# Nanobody substitutions against a Deinococcus NIPSNAP family protein

Target sequence: MFYEFRRYTTRPGQRDAWVQVMQGEILPYQTAQGMTYVASFTDDTDPDTYYWIRRFDSEAQRQELYAAVYDTDTWHALLARHGHLLAAEPHVTRLVPTAHSPLL

Starting nanobody: QVQLQESGGGLVQAGGSLRLSCAVSGITVSKLYVYWYRQAPGKQRELVAIIRRDGSTDYADSAKGRFTISRDNTKNTVYLQMDNLKPEDTAVYYCNANRIDFAYWGQGTQVTVSS

Here is the predicted structure of the unmutated complex.
């Protein structure tokens, strides 16, 4: 079991639009395929930074869900419509909870 | 850094053939979902062909039977073979590659088909 902590950099002025795309299209699509959404955030001081977290039970599950979500015409159409909102490839950090973390 | 570079465009007579190339750097091309799009002046960009990570392909109706998308993993390149070209195929052709949640685009290559 592990988490993906994901940091996205949007183009200037586009973070609110990216939040709407995440809420309205991407998160519903990904959770319908079986991905576990944990939380999302905007950066308090950097107006172009968006964070979110999802959870996987294993590396094998992550690979299956990545294929089910990203290796699809549906996903590529989403990126063709909305990918211009992002300025750079997202940073992804893989996290394992500490023993007393409230997220397990 | 992932980069896409199209080449192989040019002027060709109707009924002729061209092969477009999309050279990929910064990532192994077999990890990508690769599209060819085209855009004629004053028209919307339209999908032409897809090659998926597993090598399966699909085509727009306007391209079926005339165009073939393929991938050469040793050259890290995707091709669009275009046969029996028509004046209505005149456009700028773009390759697009998607990796997870980020899309990469080439700068485009011009194809002009004379009657």

The site has a helical part, including target Y66, Y70, D73, W75, H76 and L79. Beside it lie loops carrying D71, T72 and L86 through P90, and the strand residues R6 and Y8. Numbering runs sequentially along each chain, without an antibody scheme.

All structures and binding changes here are computed by a prediction model, not measured. Each mutant is built from and compared with the reference, the best design up to that point.

## Y33H/R53N

In the binder, Y33 (CDR1) rests against target D71 and H76, and R53 (CDR2) forms a salt bridge with D71. For the Y33H/R53N mutant, predicted affinity declines. The model cannot place it reliably. A smaller ring and a lost positive charge could each weaken the hold on D71.

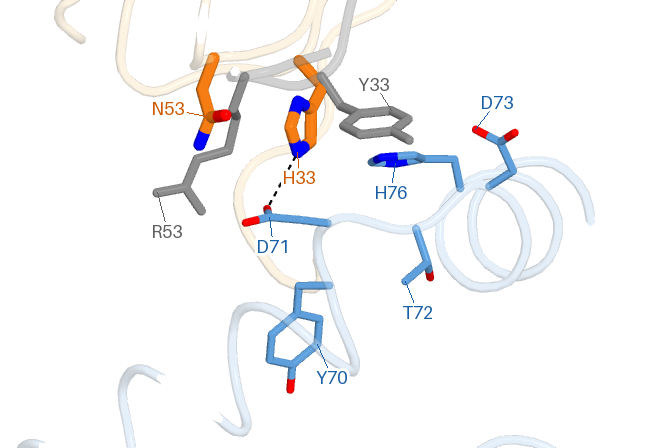
Y33H/R53N near target D71, D73 and H76, with old side chains gray, new ones orange and target residues blue. Here and below, any dashes link polar atoms that lie close in one sampled model; the description keeps to bonds found in a majority of the models.

## Y33W/R53S

The same binder residues, both touching target D71, become a larger aromatic and a small polar residue. With Y33W/R53S, the binder is predicted to bind less avidly. Its placement is again uncertain. Both pairs remove the R53 salt bridge, making that loss a suspect, though neither isolates it.

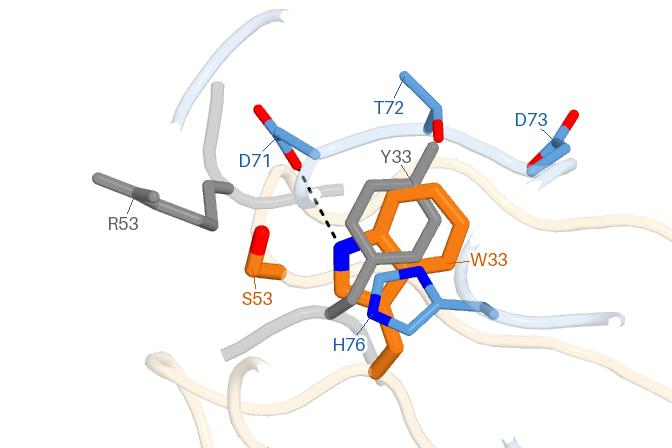
Y33W/R53S beside target D71, T72, D73 and H76.

## Y33T/F102L

Binder Y33 covers target D71 and H76, while F102 (CDR3) lies along the target loop from L86 to E89. The predicted consequence of Y33T/F102L is a large impairment. No dependable complex emerges. Removing both rings probably sacrifices contact surface at separate parts of the site.

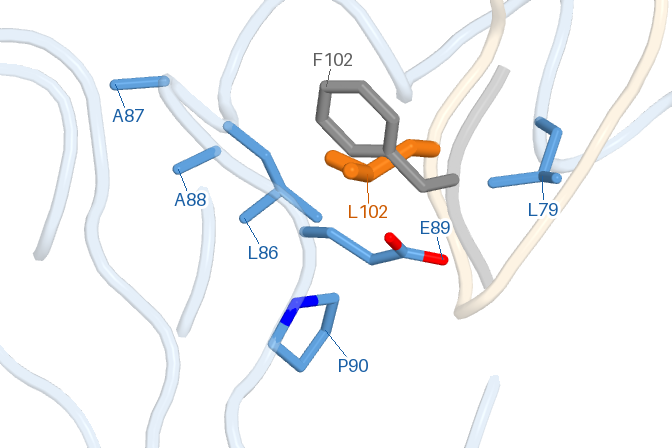
F102L laid onto the reference pose, with target L79 and L86 through P90.

## R52N

Binder R52 (CDR2) makes a salt bridge with target D73. The R52N mutant is expected to bind far less avidly than the reference. Its binding geometry is unresolved. Asparagine is shorter and neutral, so this single substitution suggests that the charge pair matters greatly.

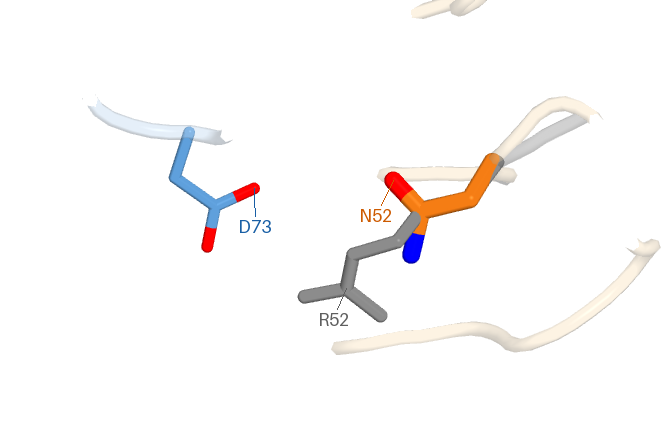
R52N laid onto the reference pose, with target D73.

## Y35D/D101E

Binder Y35 (CDR1) touches target H76. Binder D101 (CDR3) pairs with target R6, hydrogen-bonds to Y8 and sits against Y8, W75 and P90. For Y35D/D101E, the computed verdict is about neutral.

D35 adds a hydrogen bond to target H76. The longer E101 keeps the bonds to R6 and Y8 and also reaches target R54 and Y70. Preserving the acid may explain the tolerance, but the added contacts bring no clear gain, and neither substitution is kept.

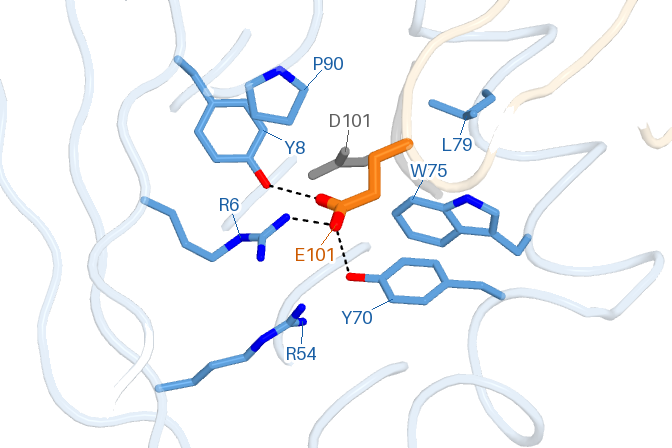
D101E among target R6, Y8, R54, Y70, W75 and P90.

## D101M

Binder D101, the partner of target R6 and Y8, becomes a nonpolar methionine. Modelled affinity declines for this mutant. The model settles on no trustworthy arrangement. Methionine might suit nearby target W75 and P90, but it cannot replace the salt bridge.

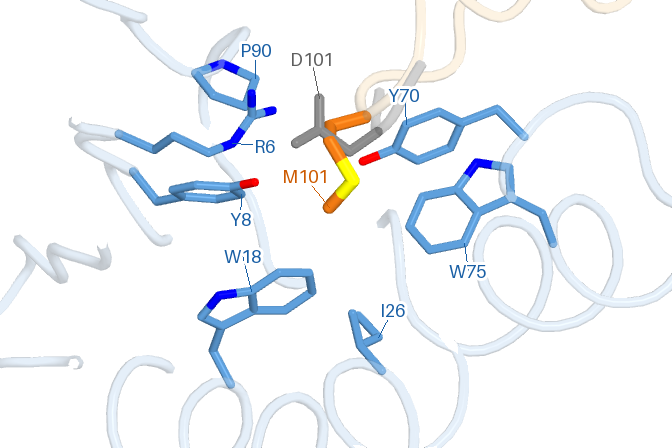
D101M near target R6, Y8, W75 and P90.

## D101M/F102W

This mutant replaces the binder's acid facing target R6 and enlarges the ring lying along target L86 to E89. With D101M/F102W, the binder is expected to bind less avidly. The pose is uncertain. D101M already fares worse alone, so the result says only that tryptophan does not rescue it.

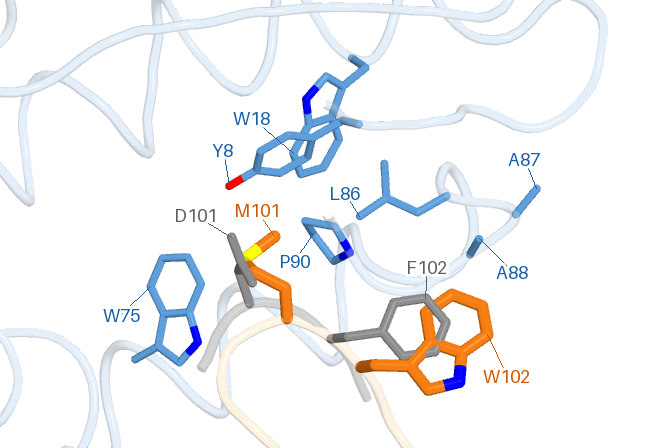
D101M/F102W near target Y8, W75, L86, A87, A88 and P90.

## I100R/A103Q

In CDR3, binder I100 leans on target Y66 and Y70 and has a backbone hydrogen bond with W75. Binder A103 touches target L79. What follows from I100R/A103Q is a predicted enhancement, and this mutant becomes the reference.

R100 preserves the isoleucine's contacts, although its charge lies near target R62. Q103 extends to target G83, and binder Y33 gains a hydrogen bond to the D71 backbone. Arginine can lie along aromatic rings and glutamine covers more surface than alanine, so either could be responsible.

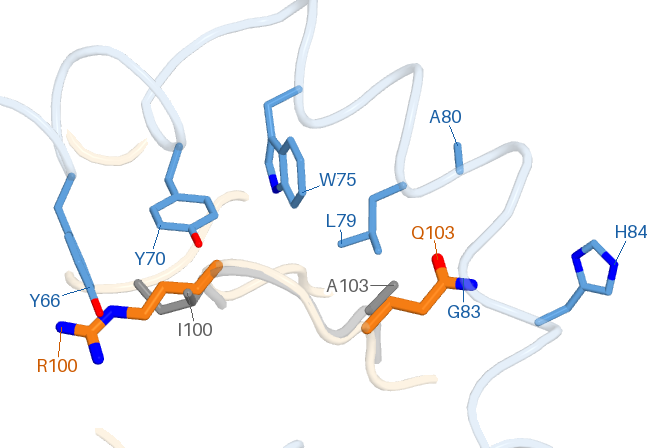
I100R/A103Q against target Y66, Y70, W75, L79 and G83.

## Y33N/F102L

Binder Y33 now hydrogen-bonds to the backbone of target D71 and T72 and also touches H76. Binder F102 spans target L86 through P90. The Y33N/F102L mutant is predicted to bind less avidly than the reference.

N33 retains only a hydrogen bond to D71, and L102 reaches only E89 and P90. Binder Y37 picks up target H76, but binder D101 loses its hydrogen bond to Y8. The smaller side chains probably cover too little of the site, though their effects cannot be separated.

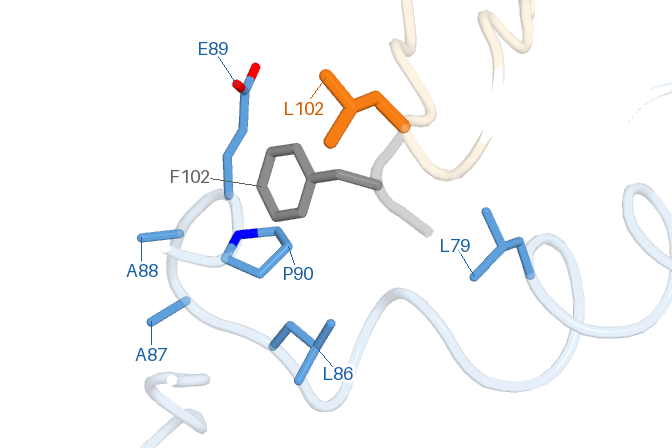
F102L beside target L79 and L86 through P90.

## D101N

Asparagine keeps the approximate shape of binder D101, which bonds to target R6 and Y8, while removing its charge. The predicted verdict on D101N is strongly unfavorable. No reliable docking results. With size nearly unchanged, the missing charge is the likely cause.

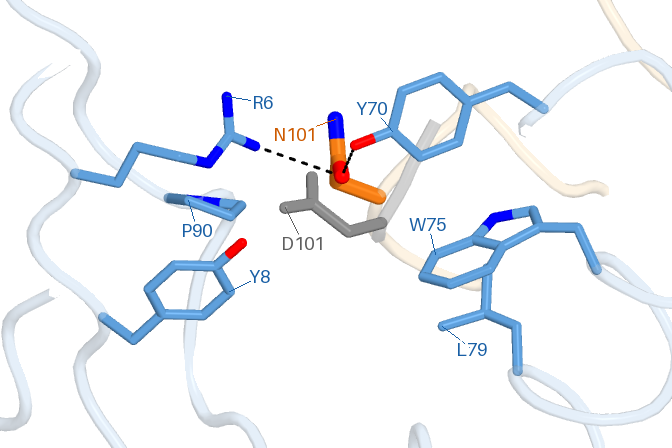
D101N near target R6, Y8, Y70 and W75.

## Y33W/D54S

Binder Y33 contacts target D71, T72 and H76, whereas binder D54 (CDR2) has no consistent partner. For Y33W/D54S, computed affinity improves, and both substitutions enter the reference.

W33 hydrogen-bonds to D71 and spreads over D71, T72, D73 and H76. S54 makes no stable contact, and binder D58 no longer sits close to the like-charged target D73. A broader ring and less negative charge near this acidic patch are both plausible explanations. Unlike the earlier Y33W mutant, this one retains R53, although the backgrounds also differ in CDR3.

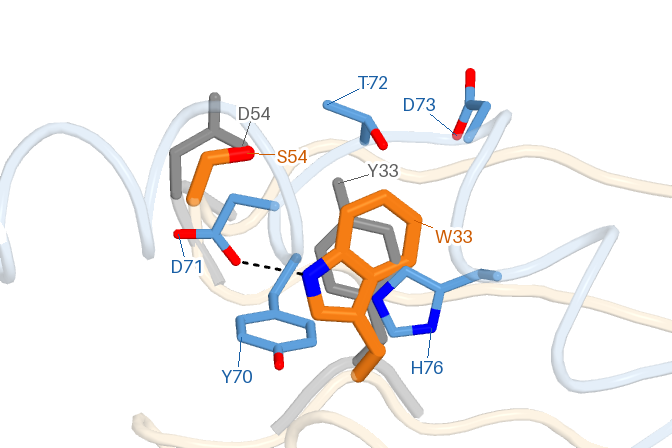
Y33W/D54S with target D71, T72, D73 and H76.

## Y35N

In the reference, binder Y35 only grazes target H76. With Y35N, the binder is predicted to bind more avidly, so the substitution is carried forward.

N35 hydrogen-bonds to H76, while binder W33 loses its hydrogen bond to D71. A short polar group may suit this histidine better than a marginal ring contact. D35 made a similar bond without a net gain, but it was charged and accompanied by D101E.

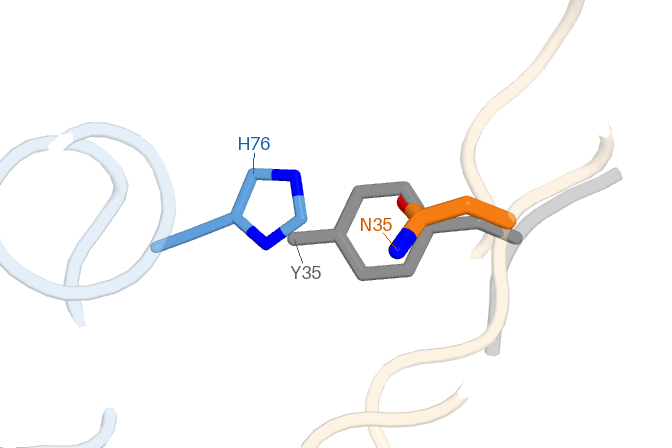
Y35N next to target H76.

## R100G/Q103E

Binder R100 lies against target Y66 and Y70. Binder Q103 touches target L79 and G83 and hydrogen-bonds to the L79 backbone. The expected effect of R100G/Q103E is severe impairment.

The model finds no convincing complex. Glycine removes the side chain facing the tyrosines and may loosen CDR3, while glutamate cannot donate glutamine's hydrogen bond. Either could account for the loss.

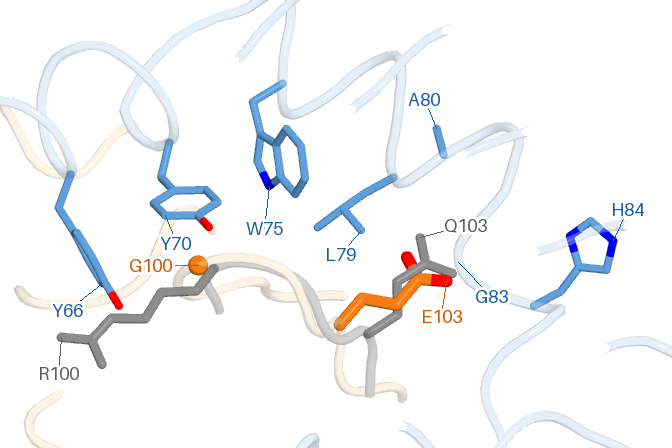
R100G/Q103E near target Y66, Y70, W75, L79 and G83.

## Y104Q

Binder Y104 (CDR3) hydrogen-bonds to target E89. By prediction, the Y104Q mutant should bind far less avidly than the reference.

Q104 makes no persistent contact. Elsewhere, binder W33 regains its hydrogen bond to target D71, and binder R53 loses its packing there. Glutamine can donate hydrogen bonds, but it apparently lacks the reach or rigidity to engage E89.

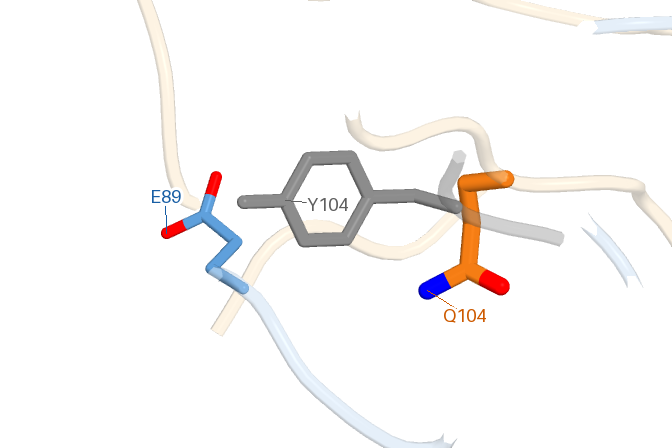
Y104Q with target E89.

## N98H

Binder N98 (CDR3) hydrogen-bonds to target H76 and touches L79. Looking at N98H, the modelled verdict is favorable, and it joins the reference.

H98 keeps the hydrogen bond and nestles against H76, L79 and A80, although binder Q103 loses its bond to the L79 backbone. The imidazole probably helps by covering more of the helix while remaining polar.

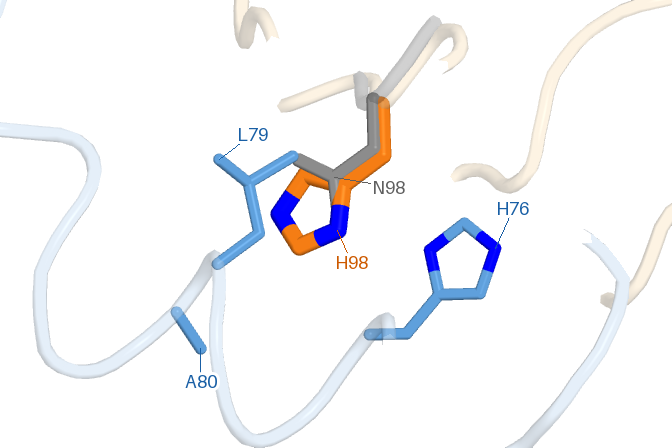
N98H against target H76, L79 and A80.

## D101T/Y104A

Binder D101 bonds to target R6 and Y8, and binder Y104 to target E89. For the D101T/Y104A mutant, predicted affinity declines sharply.

T101 still touches Y8, W75 and P90 but makes neither polar bond. A104 has no lasting contact, and binder F102 slips off target L86 and A87. Other single substitutions at 101 and 104 also fare worse, so both losses probably contribute.

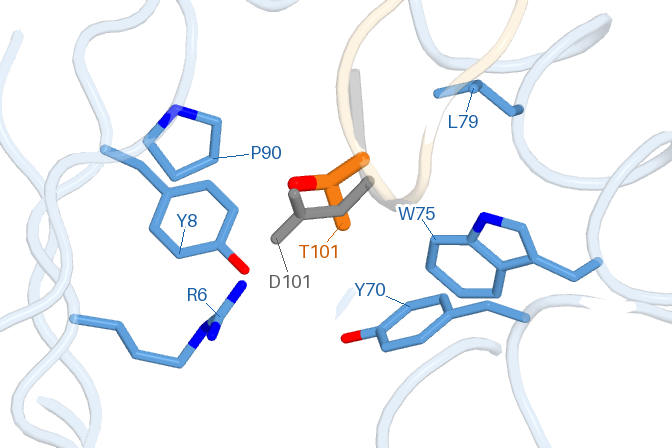
D101T among target R6, Y8, W75 and P90.

## D101N in the N98H background

Binder D101, still paired with target R6 and Y8, again becomes an amide. With D101N, the binder is expected to bind less avidly.

Here the new contacts can be read: N101 leaves R6 and Y8, hydrogen-bonds to target Y70 and touches Y70 and P90. Binder R100 loses Y70, and F102 loses P90. The substitute bond apparently cannot make up for the charge pair.

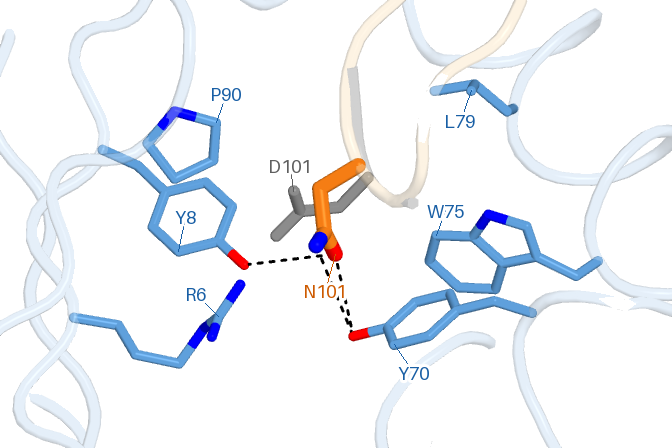
D101N with target R6, Y8, Y70 and P90.

## The resulting design

The best design carries Y33W/Y35N/D54S/N98H/I100R/A103Q. It is predicted to bind far better than the starting nanobody, with a confidently modelled interface.

Final sequence: QVQLQESGGGLVQAGGSLRLSCAVSGITVSKLWVNWYRQAPGKQRELVAIIRRSGSTDYADSAKGRFTISRDNTKNTVYLQMDNLKPEDTAVYYCNAHRRDFQYWGQGTQVTVSS

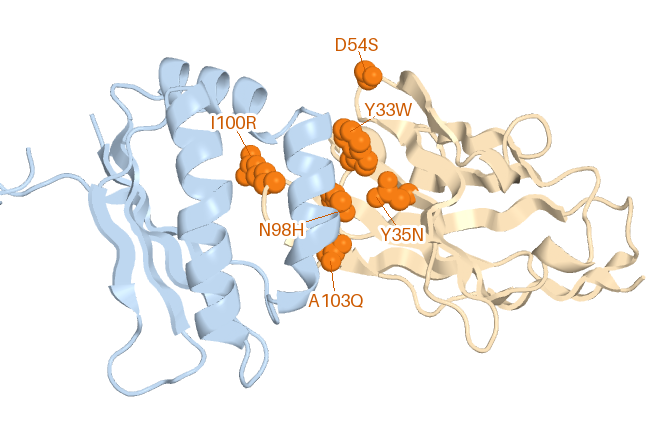
The final complex, with the target pale blue, the binder pale orange and side chains that differ from the start as orange spheres.

## What this target wants from a binder

The predictions favor an acid at binder position 101, facing target R6 and Y8. Aspartate serves, and glutamate is tolerated alongside Y35D. They also favor R52 opposite target D73 and Y104 opposite target E89. R53 against target D71 looks worth keeping, though it is never changed alone.

Rings supply much of the modelled surface: binder W33 over target T72, D73 and H76, H98 on the helix at H76, L79 and A80, and F102 along L86 through P90. Binder R100 against target Y66 and Y70 and Q103 near G83 are favored as a pair, while S54 is supported only together with W33. Asparagine is preferred to tyrosine at binder position 35, although its bond to H76 is not evident in the final model.

The predictions argue against neutral residues at 101, removing the charge at 52 and losing the tyrosine at 104. On evidence from paired substitutions only, they also discourage neutralizing 53, shrinking 33 or 102, and combining glycine at 100 with an acid at 103.